The target is a putative Se/S carrier protein-like domain-containing protein from Oscillospiraceae, possibly one domain of it, and the binder is a nanobody.

Target sequence: MNFEYCLIVFNSTHAAMAAEKALKGSFEITIMPTLREISQSCGISVRFLPGDYDAVKAFLPGSPVPEGSYTIYGVARVDGKVVPQQLYPELA

Starting nanobody: QVQLVESGGGLVQPGGRLRLSCAASGFTDDDYSMQWYRQSPGTERELVAAILIGGDFTDYGDSVKGRFTISRDNAKTTVYLEMNSLKPEDTATYYCSALAGVDDYWGRGTQVTVSS

A model of the two together, with the target as the first chain:
Amino acid sequence: MNFEYCLIVFNSTHAAMAAEKALKGSFEITIMPTLREISQSCGISVRFLPGDYDAVKAFLPGSPVPEGSYTIYGVARVDGKVVPQQLYPELA
Amino acid sequence: QVQLVESGGGLVQPGGRLRLSCAASGFTDDDYSMQWYRQSPGTERELVAAILIGGDFTDYGDSVKGRFTISRDNAKTTVYLEMNSLKPEDTATYYCSALAGVDDYWGRGTQVTVSS
Repeated sequence: MNFEYCLIVFNSTHAAMAAEKALKGSFEITIMPTLREISQSCGISVRFLPGDYDAVKAFLPGSPVPEGSYTIYGVARVDGKVVPQQLYPELA
Repeated sequence: QVQLVESGGGLVQPGGRLRLSCAASGFTDDDYSMQWYRQSPGTERELVAAILIGGDFTDYGDSVKGRFTISRDNAKTTVYLEMNSLKPEDTATYYCSALAGVDDYWGRGTQVTVSS
């Protein structure tokens, strides 16, 4: 599945702000509303390029962003609809 | 249908100020973000500022933080970029963009030139 973008969603606004601050120095990112297809308590999400997924995933554990405060999705267009697929944490 | 129309570009002296506007139409709700990007010849397009239309959260590129302010009107149909303390390196074409779901929308751009 080819993703249009990757999206980080958060369980708090504090985590979202920490992630935006930490990532923007090293990665091309943009804020956007958390997709309606994703159920989370924070309405702020961070969008980044799919090609950066491995680097972003490796970067976050060493950052000020709390462990367990975020989920990463790949987001695709399927039959004209927005389809998020959870990438991290990996599902069993 | 979504349309984005930029205005407010021009020629200004170093240390000067400008206000860019992006008029948005065709959105049916407030579930999107709007951004300003800029691009100079020979460089990659860079994010200048972003705002969530359904909220008050804003974001800025490091090179403009403290000098530029993104805002929106109460009707959420126009987004502004207030540009203060302008420098020659701010010279670029400035583009308005919107992100809604998997859709990217772009304006045609407006030129900002900072020169004596």

The site spans a strand and loop from T30 to R36, a helix bearing M17, E20 and K24, and further strands bearing Y5, I44, R47 and R77. All structures and binding effects here are computed predictions, not experimental measurements.

Numbering is sequential along each chain, not an antibody scheme. Mutated positions belong to the binder, and the residues they contact belong to the target. The parent sequence is the best design so far.

## Design 1

Problem: Y32 grazes P33, L52 packs against I31, M32, P33 and I44, and D104 forms a salt bridge with R47. What is the verdict on Y to T at position 32, L to Y at 52 and D to W at 104?

Solution: Highly detrimental to predicted binding, with no reliable pose. Losing a charge pair or burying a hydroxyl could be responsible, but neither is isolated.

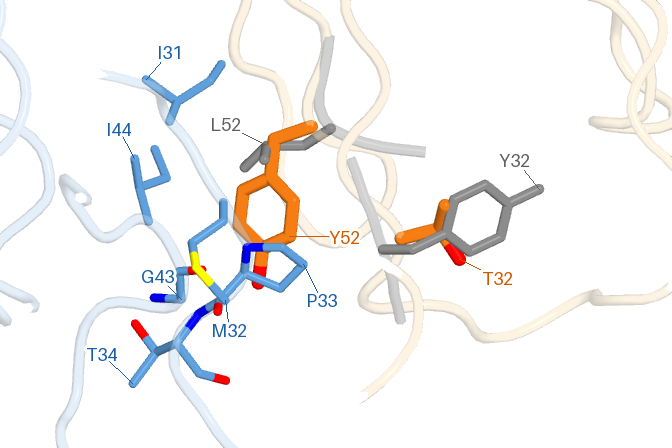
L to Y at 52 and Y to T at 32, overlaid on the parent's pose near target I31 to T34, with old side chains gray, new ones orange and target residues blue. Only one of the repeated predictions is pictured each time, with dashes for its possible hydrogen bonds; the description keeps to bonds found in a majority of the models.

## Design 2

Problem: D31, in CDR1, touches P33 and pairs with R36. Is binding impaired by D to Y at position 31?

Solution: No, predicted binding is enhanced, and this becomes the parent sequence. Y31 lies against P33, T34, R36 and C42 and hydrogen-bonds to the T34 backbone. Broader coverage of this loop apparently outweighs the lost salt bridge.

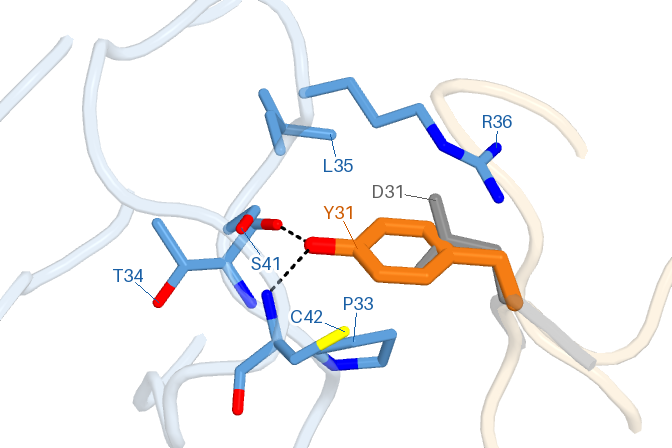
D to Y at 31, beside target P33, T34, R36 and C42.

## Design 3

Problem: D29 pairs with R36, and L99 touches T30 and R47. V102 packs against E4, R77 and V82, with a backbone hydrogen bond to R77. True or false: D to S at position 29, L to I at 99 and V to L at 102 together cost binding.

Solution: True, much predicted binding is lost. The nanobody shifts, S29 and L102 make no lasting contact, and I99 only brushes I31. Both CDR1 and CDR3 seem to lose their hold.

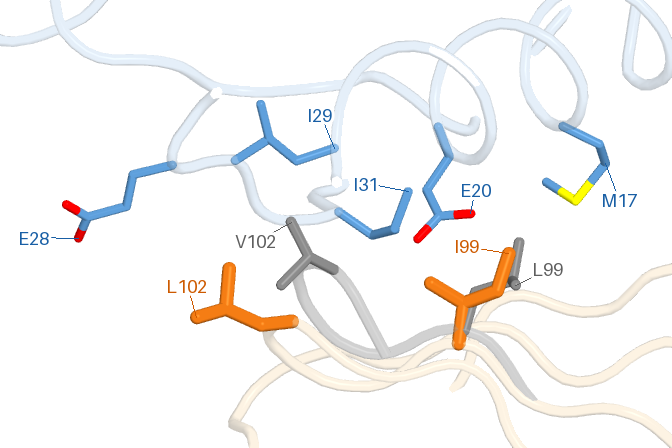
V to L at 102 and L to I at 99, with the parent overlaid on the new pose near target M17, E20 and I31.

## Design 4

Problem: V102, in CDR3, sits against E4, R77 and V82. What is the effect of V to L at position 102 alone?

Solution: Negative, and strongly so in the prediction. L102 adds Y5, but the backbone bond to R77 goes, as does the bridge from binder D29 to R36. In this parent, the longer side chain may unseat the other loops.

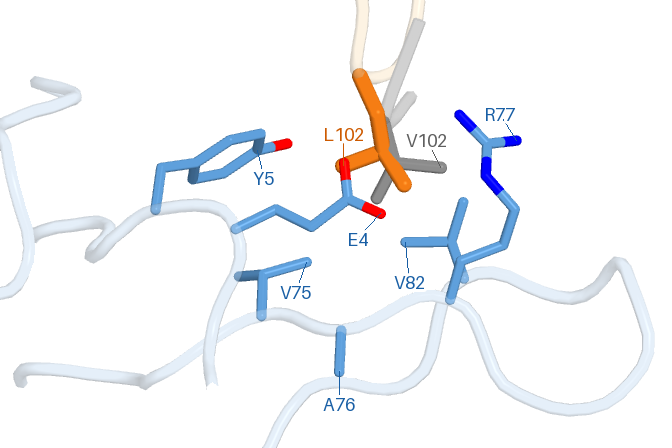
V to L at 102, among target E4, Y5, R77 and V82.

## Design 5

Problem: L52, in CDR2, covers the hydrophobic patch of I31, M32, P33 and I44. Suppose we introduce L to F at position 52. What happens to binding?

Solution: Predicted binding falls sharply, and no dependable pose emerges. A ring suits this chemistry in principle, so the difficulty may be its fit among this parent's other side chains.

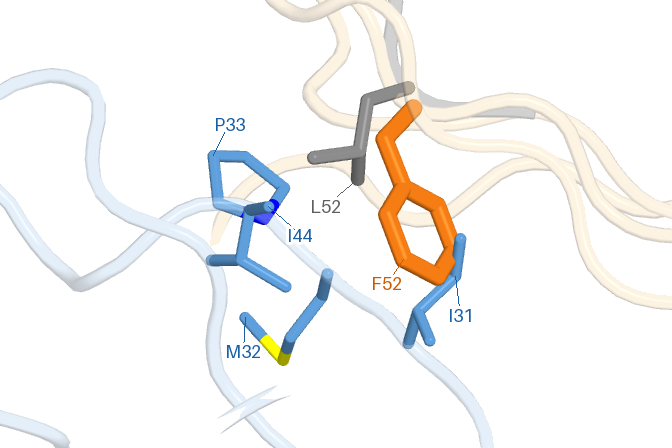
L to F at 52, overlaid on the parent's pose by target I31, M32, P33 and I44.

## Design 6

Problem: L99, in CDR3, rests on T30 and R47. Does L to I at position 99 lose or gain affinity?

Solution: It loses predicted affinity. I99 keeps both contacts and adds M32, but the backbone of binder Y60 loses its hydrogen bond to K24. Branching nearer the backbone may nudge the nanobody off the helix.

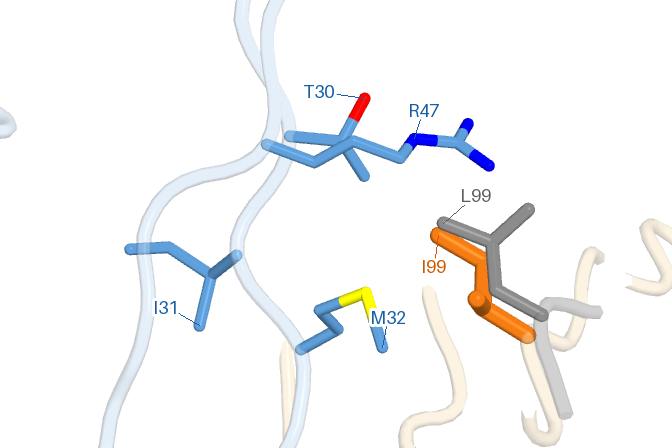
L to I at 99, beside target T30, M32 and R47.

## Design 7

Problem: S33 touches M32 and hydrogen-bonds to the I31 backbone, G101's backbone bonds to Y5, and D103 pairs with R77. What is the verdict on S to T at position 33, G to D at 101 and D to Y at 103?

Solution: Very detrimental, as modelled, with no trustworthy pose. Replacing a flexible glycine or removing the partner of R77 might each contribute.

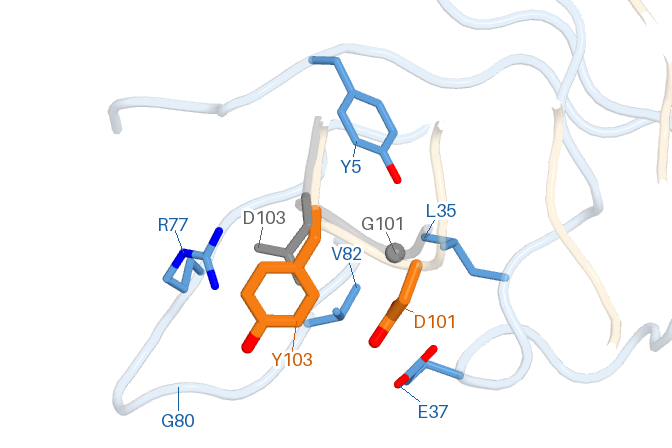
G to D at 101 and D to Y at 103, overlaid on the parent's pose near target Y5 and R77.

## Design 8

Problem: S33 contacts I31 and M32, and F57 covers M17, I31 and I44. D59 pairs with K24 but lies against the like-charged E20. Is binding impaired by S to L at position 33, F to W at 57 and D to W at 59?

Solution: Yes, predicted binding is badly impaired. All three new residues touch I31, but their predecessors' helix contacts vanish, and binder Y31 leaves T34. The combined bulk probably crowds the patch.

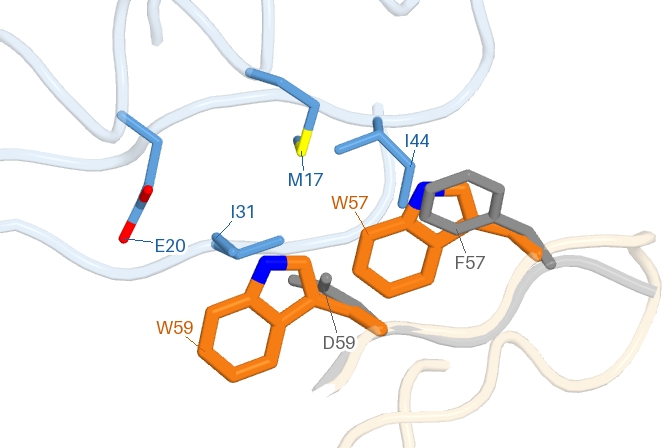
F to W at 57 and D to W at 59, with the parent overlaid on the new pose near target M17, E20, I31 and I44.

## Design 9

Problem: D29 and Y31 hold the R36 loop, while V102 meets E4, R77 and V82. True or false: D to S at position 29, Y to D at 31 and V to G at 102 cost binding.

Solution: True, the predicted loss is large and the pose uncertain. Smaller side chains likely weaken two separate anchors at once.

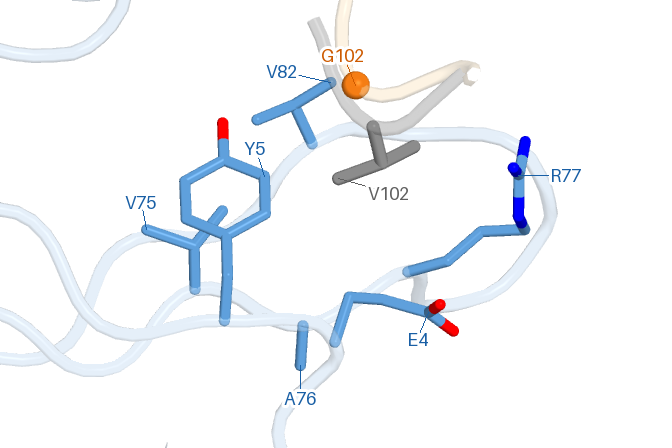
V to G at 102, overlaid on the parent's pose near target E4, R77 and V82.

## Design 10

Problem: D29 forms a salt bridge with R36. What is the effect of D to S at position 29 alone?

Solution: Negative, by a wide predicted margin. S29 has no stable partner, binder Y31 loses its packing on T34 and R36, and binder S33 loses its bond to I31. The charge pair appears to steady all of CDR1.

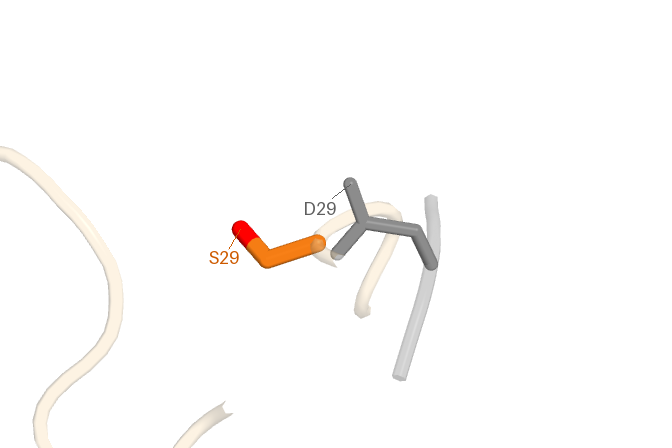
D to S at 29, with the parent overlaid on the new pose and no target residue near enough to draw.

## Design 11

Problem: L99 lies against T30 and R47. If we introduce L to F at position 99, what happens to binding?

Solution: Predicted binding decreases greatly. F99 trades T30 for Y5 and M32 while keeping R47. These contacts alone do not explain the drop.

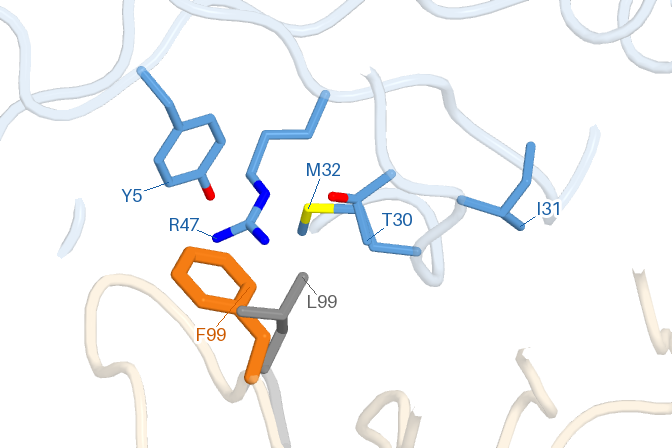
L to F at 99, among target Y5, T30, M32 and R47.

## Design 12

Problem: D29 pairs with R36, Y31 covers the adjoining loop, and G101 bonds to Y5. Does affinity fall or rise with D to S at position 29, Y to S at 31 and G to F at 101?

Solution: Predicted affinity falls steeply, leaving no credible pose. The change at 29 is already costly alone, so the other two cannot be judged separately.

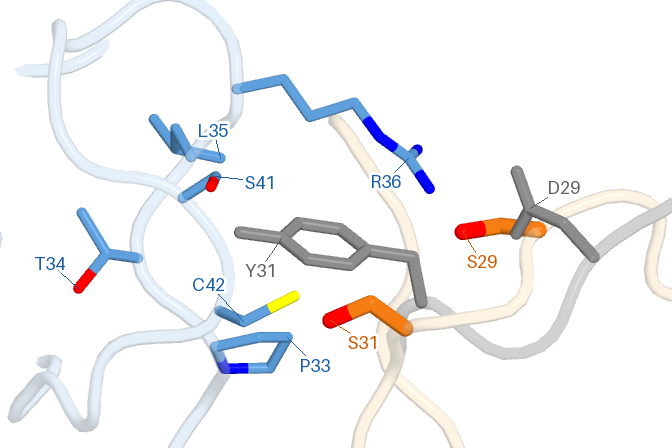
Y to S at 31 and D to S at 29, overlaid on the parent's pose near target P33 to R36.

## Design 13

Problem: D29 pairs with R36, Q35 touches T30, and V102 meets E4, R77 and V82. What is the verdict on D to Y at position 29, Q to T at 35 and V to F at 102?

Solution: Severely detrimental in the prediction, and the placement is unreliable. Removing the acid at 29 is again a plausible contributor.

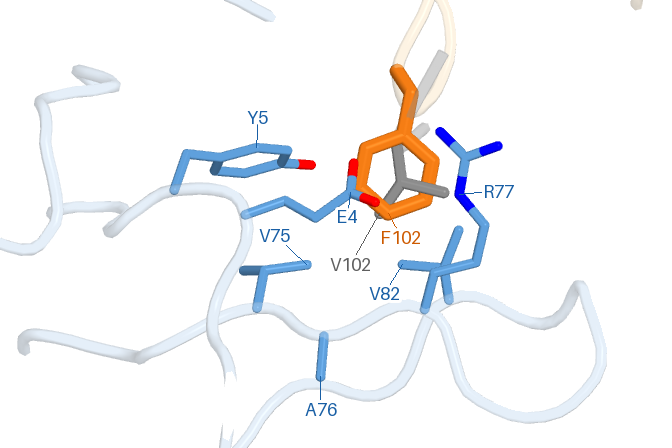
V to F at 102, near target E4, Y5, R77 and V82.

## Design 14

Problem: V102 packs against E4, R77 and V82, and its backbone bonds to R77. Is binding impaired by V to M at position 102?

Solution: Yes, heavily, according to the prediction. The nanobody moves, M102 finds no persistent contact, and binder Y31 releases T34. As with leucine, this parent seems to accommodate extra length poorly.

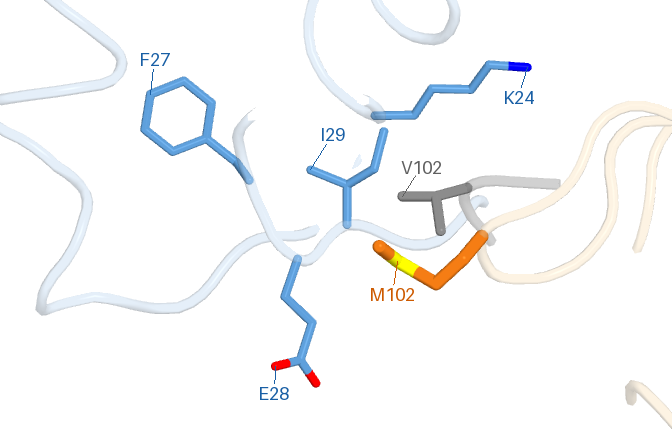
V to M at 102, with the parent overlaid on the new pose near target K24, F27, E28 and I29.

## Design 15

Problem: D103, in CDR3, forms a salt bridge with R77. True or false: D to N at position 103 costs binding.

Solution: True, predicted binding drops markedly. N103 disengages, the pose changes, and binder D29 and F57 lose R36 and M17 respectively. Asparagine is similar in size but neutral, suggesting that this parent relies on the charge.

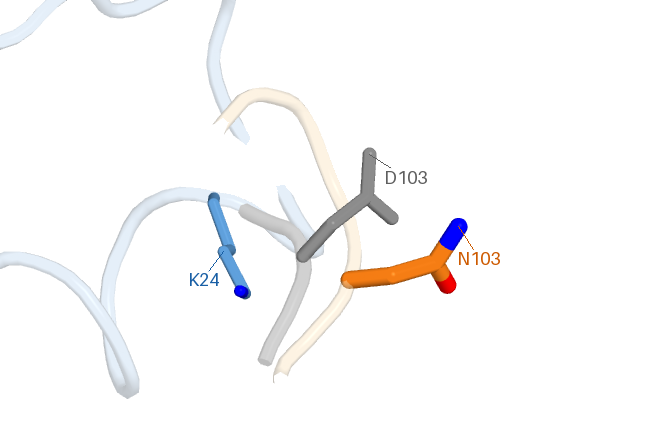
D to N at 103, with the parent overlaid on the new pose near target K24.

## Design 16

Problem: L52 covers the I31 patch, D59 sits by E20 and K24, and L99 touches T30 and R47. What is the effect of L to F at position 52, D to M at 59 and L to I at 99?

Solution: Positive, with a large predicted gain, and all three mutations enter the parent sequence. F52 keeps I31, M32, P33 and I44, M59 packs against E20 and I31, and I99 settles on M32. Binder S33 gives up I31 and M32 for P33.

Methionine plausibly relieves repulsion from E20 while extending the hydrophobic surface. It is never tested alone, however, and the other two mutations each hurt singly, so the gain belongs to the combination.

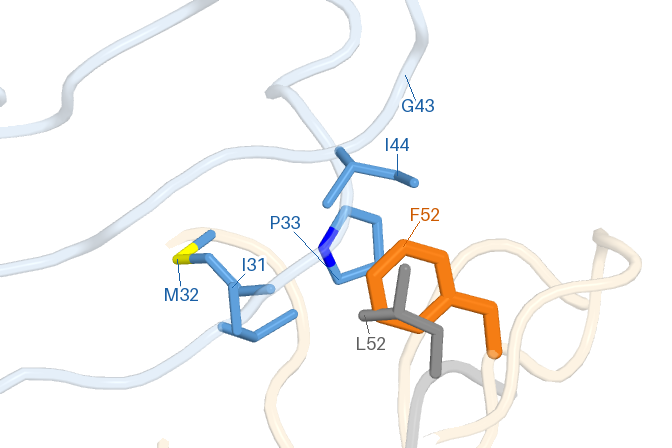
L to F at 52, against target I31, M32, P33 and I44.

## Design 17

Problem: A50 and D56, in CDR2, make no consistent contact, while V102 now touches E4, Y5, R77 and V82 and bonds to R77. Suppose we introduce A to L at position 50, D to G at 56 and V to L at 102. What happens to binding?

Solution: Predicted binding increases, making this the parent sequence. L50 reaches I31, which binder F57 relinquishes, and G56 stays clear of the target. L102 adds V75 but loses the backbone bond. Since leucine here hurt earlier, its fit probably depends on the surrounding mutations, and none earns sole credit.

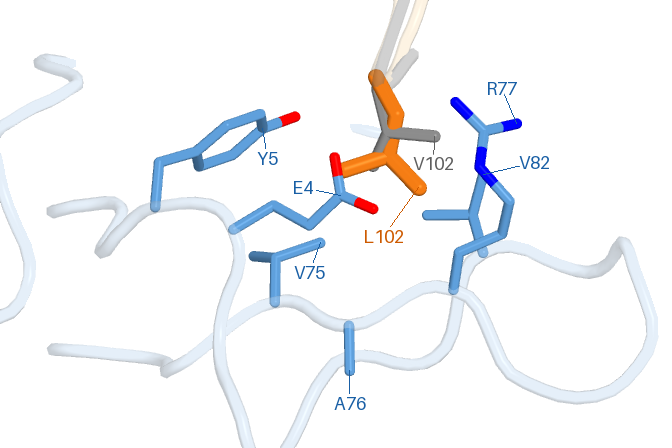
V to L at 102, among target E4, Y5, V75, R77 and V82.

## Design 18

Problem: D103 still pairs with R77. Does D to Q at position 103 lose or gain affinity?

Solution: Neither, as predicted affinity is about level, and the parent keeps D103. Q103 only skims R77, and binder L102 loses V75. Unlike the asparagine case, losing the charge is tolerated, perhaps through glutamine's reach or this parent's better packing.

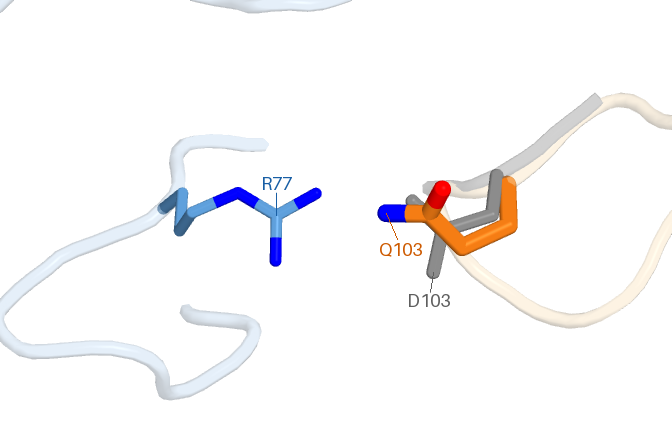
D to Q at 103, beside target R77.

## Design 19

Problem: F52 covers the I31 patch, M59 touches M17, E20 and I31, and L102 lies among E4, Y5, V75, R77 and V82. What is the verdict on F to M at position 52, M to F at 59 and L to W at 102?

Solution: Strongly detrimental to predicted binding. The nanobody shifts: M52 keeps only P33, F59 moves to T13, M17 and I44, and W102 adds A76. Binder D29 loses R36 and binder Y31 loses P33 and T34, which likely outweighs the added contacts.

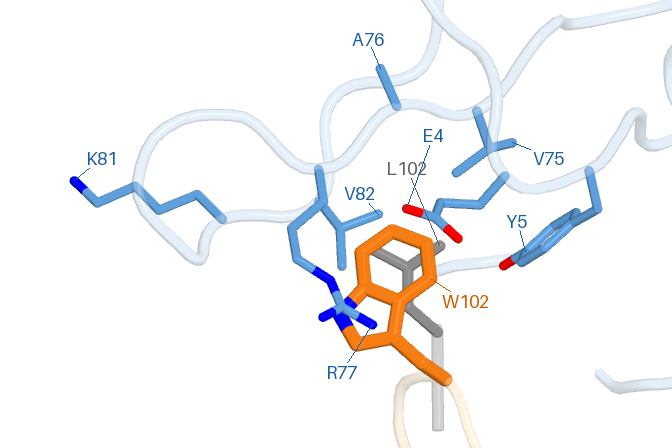
L to W at 102, among target Y5, V75, A76, R77 and V82.

## What the predictions favor

Design 17 is the best overall, with a confidently modelled interface and far better predicted binding than the start. It carries Y31, L50, F52, G56, M59, I99 and L102.

Final sequence: QVQLVESGGGLVQPGGRLRLSCAASGFTDDYYSMQWYRQSPGTERELVALIFIGGGFTMYGDSVKGRFTISRDNAKTTVYLEMNSLKPEDTATYYCSAIAGLDDYWGRGTQVTVSS

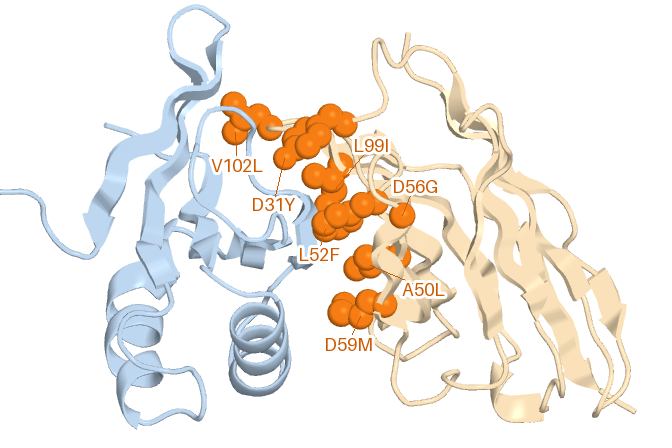
The final complex, with the target pale blue, the binder pale orange and side chains that differ from the start as orange spheres.

The predictions favor a hydrophobic center. Binder L50, F52, F57, M59 and I99 cover target M17, I31, M32, P33 and I44, with no acid at 59 to oppose target E20. On one flank, binder Y31 lies along the P33 to R36 loop. On the other, binder G101 bonds through its backbone to target Y5, and an aliphatic residue at 102 fits beside target R77 and V82.

Acids meet the surrounding positive charges: binder D29, D62, D103 and D104 pair with target R36, K24, R77 and R47 respectively. The evidence is clearest for keeping D29, while the need for D103 depends on context.

The predictions disfavor stripping CDR1 of its acid at 29, placing phenylalanine at 99, or crowding several bulky residues around target I31. They also warn against judging side chains only singly, since F52, I99 and L102 each lower predicted binding alone yet all appear in the best design.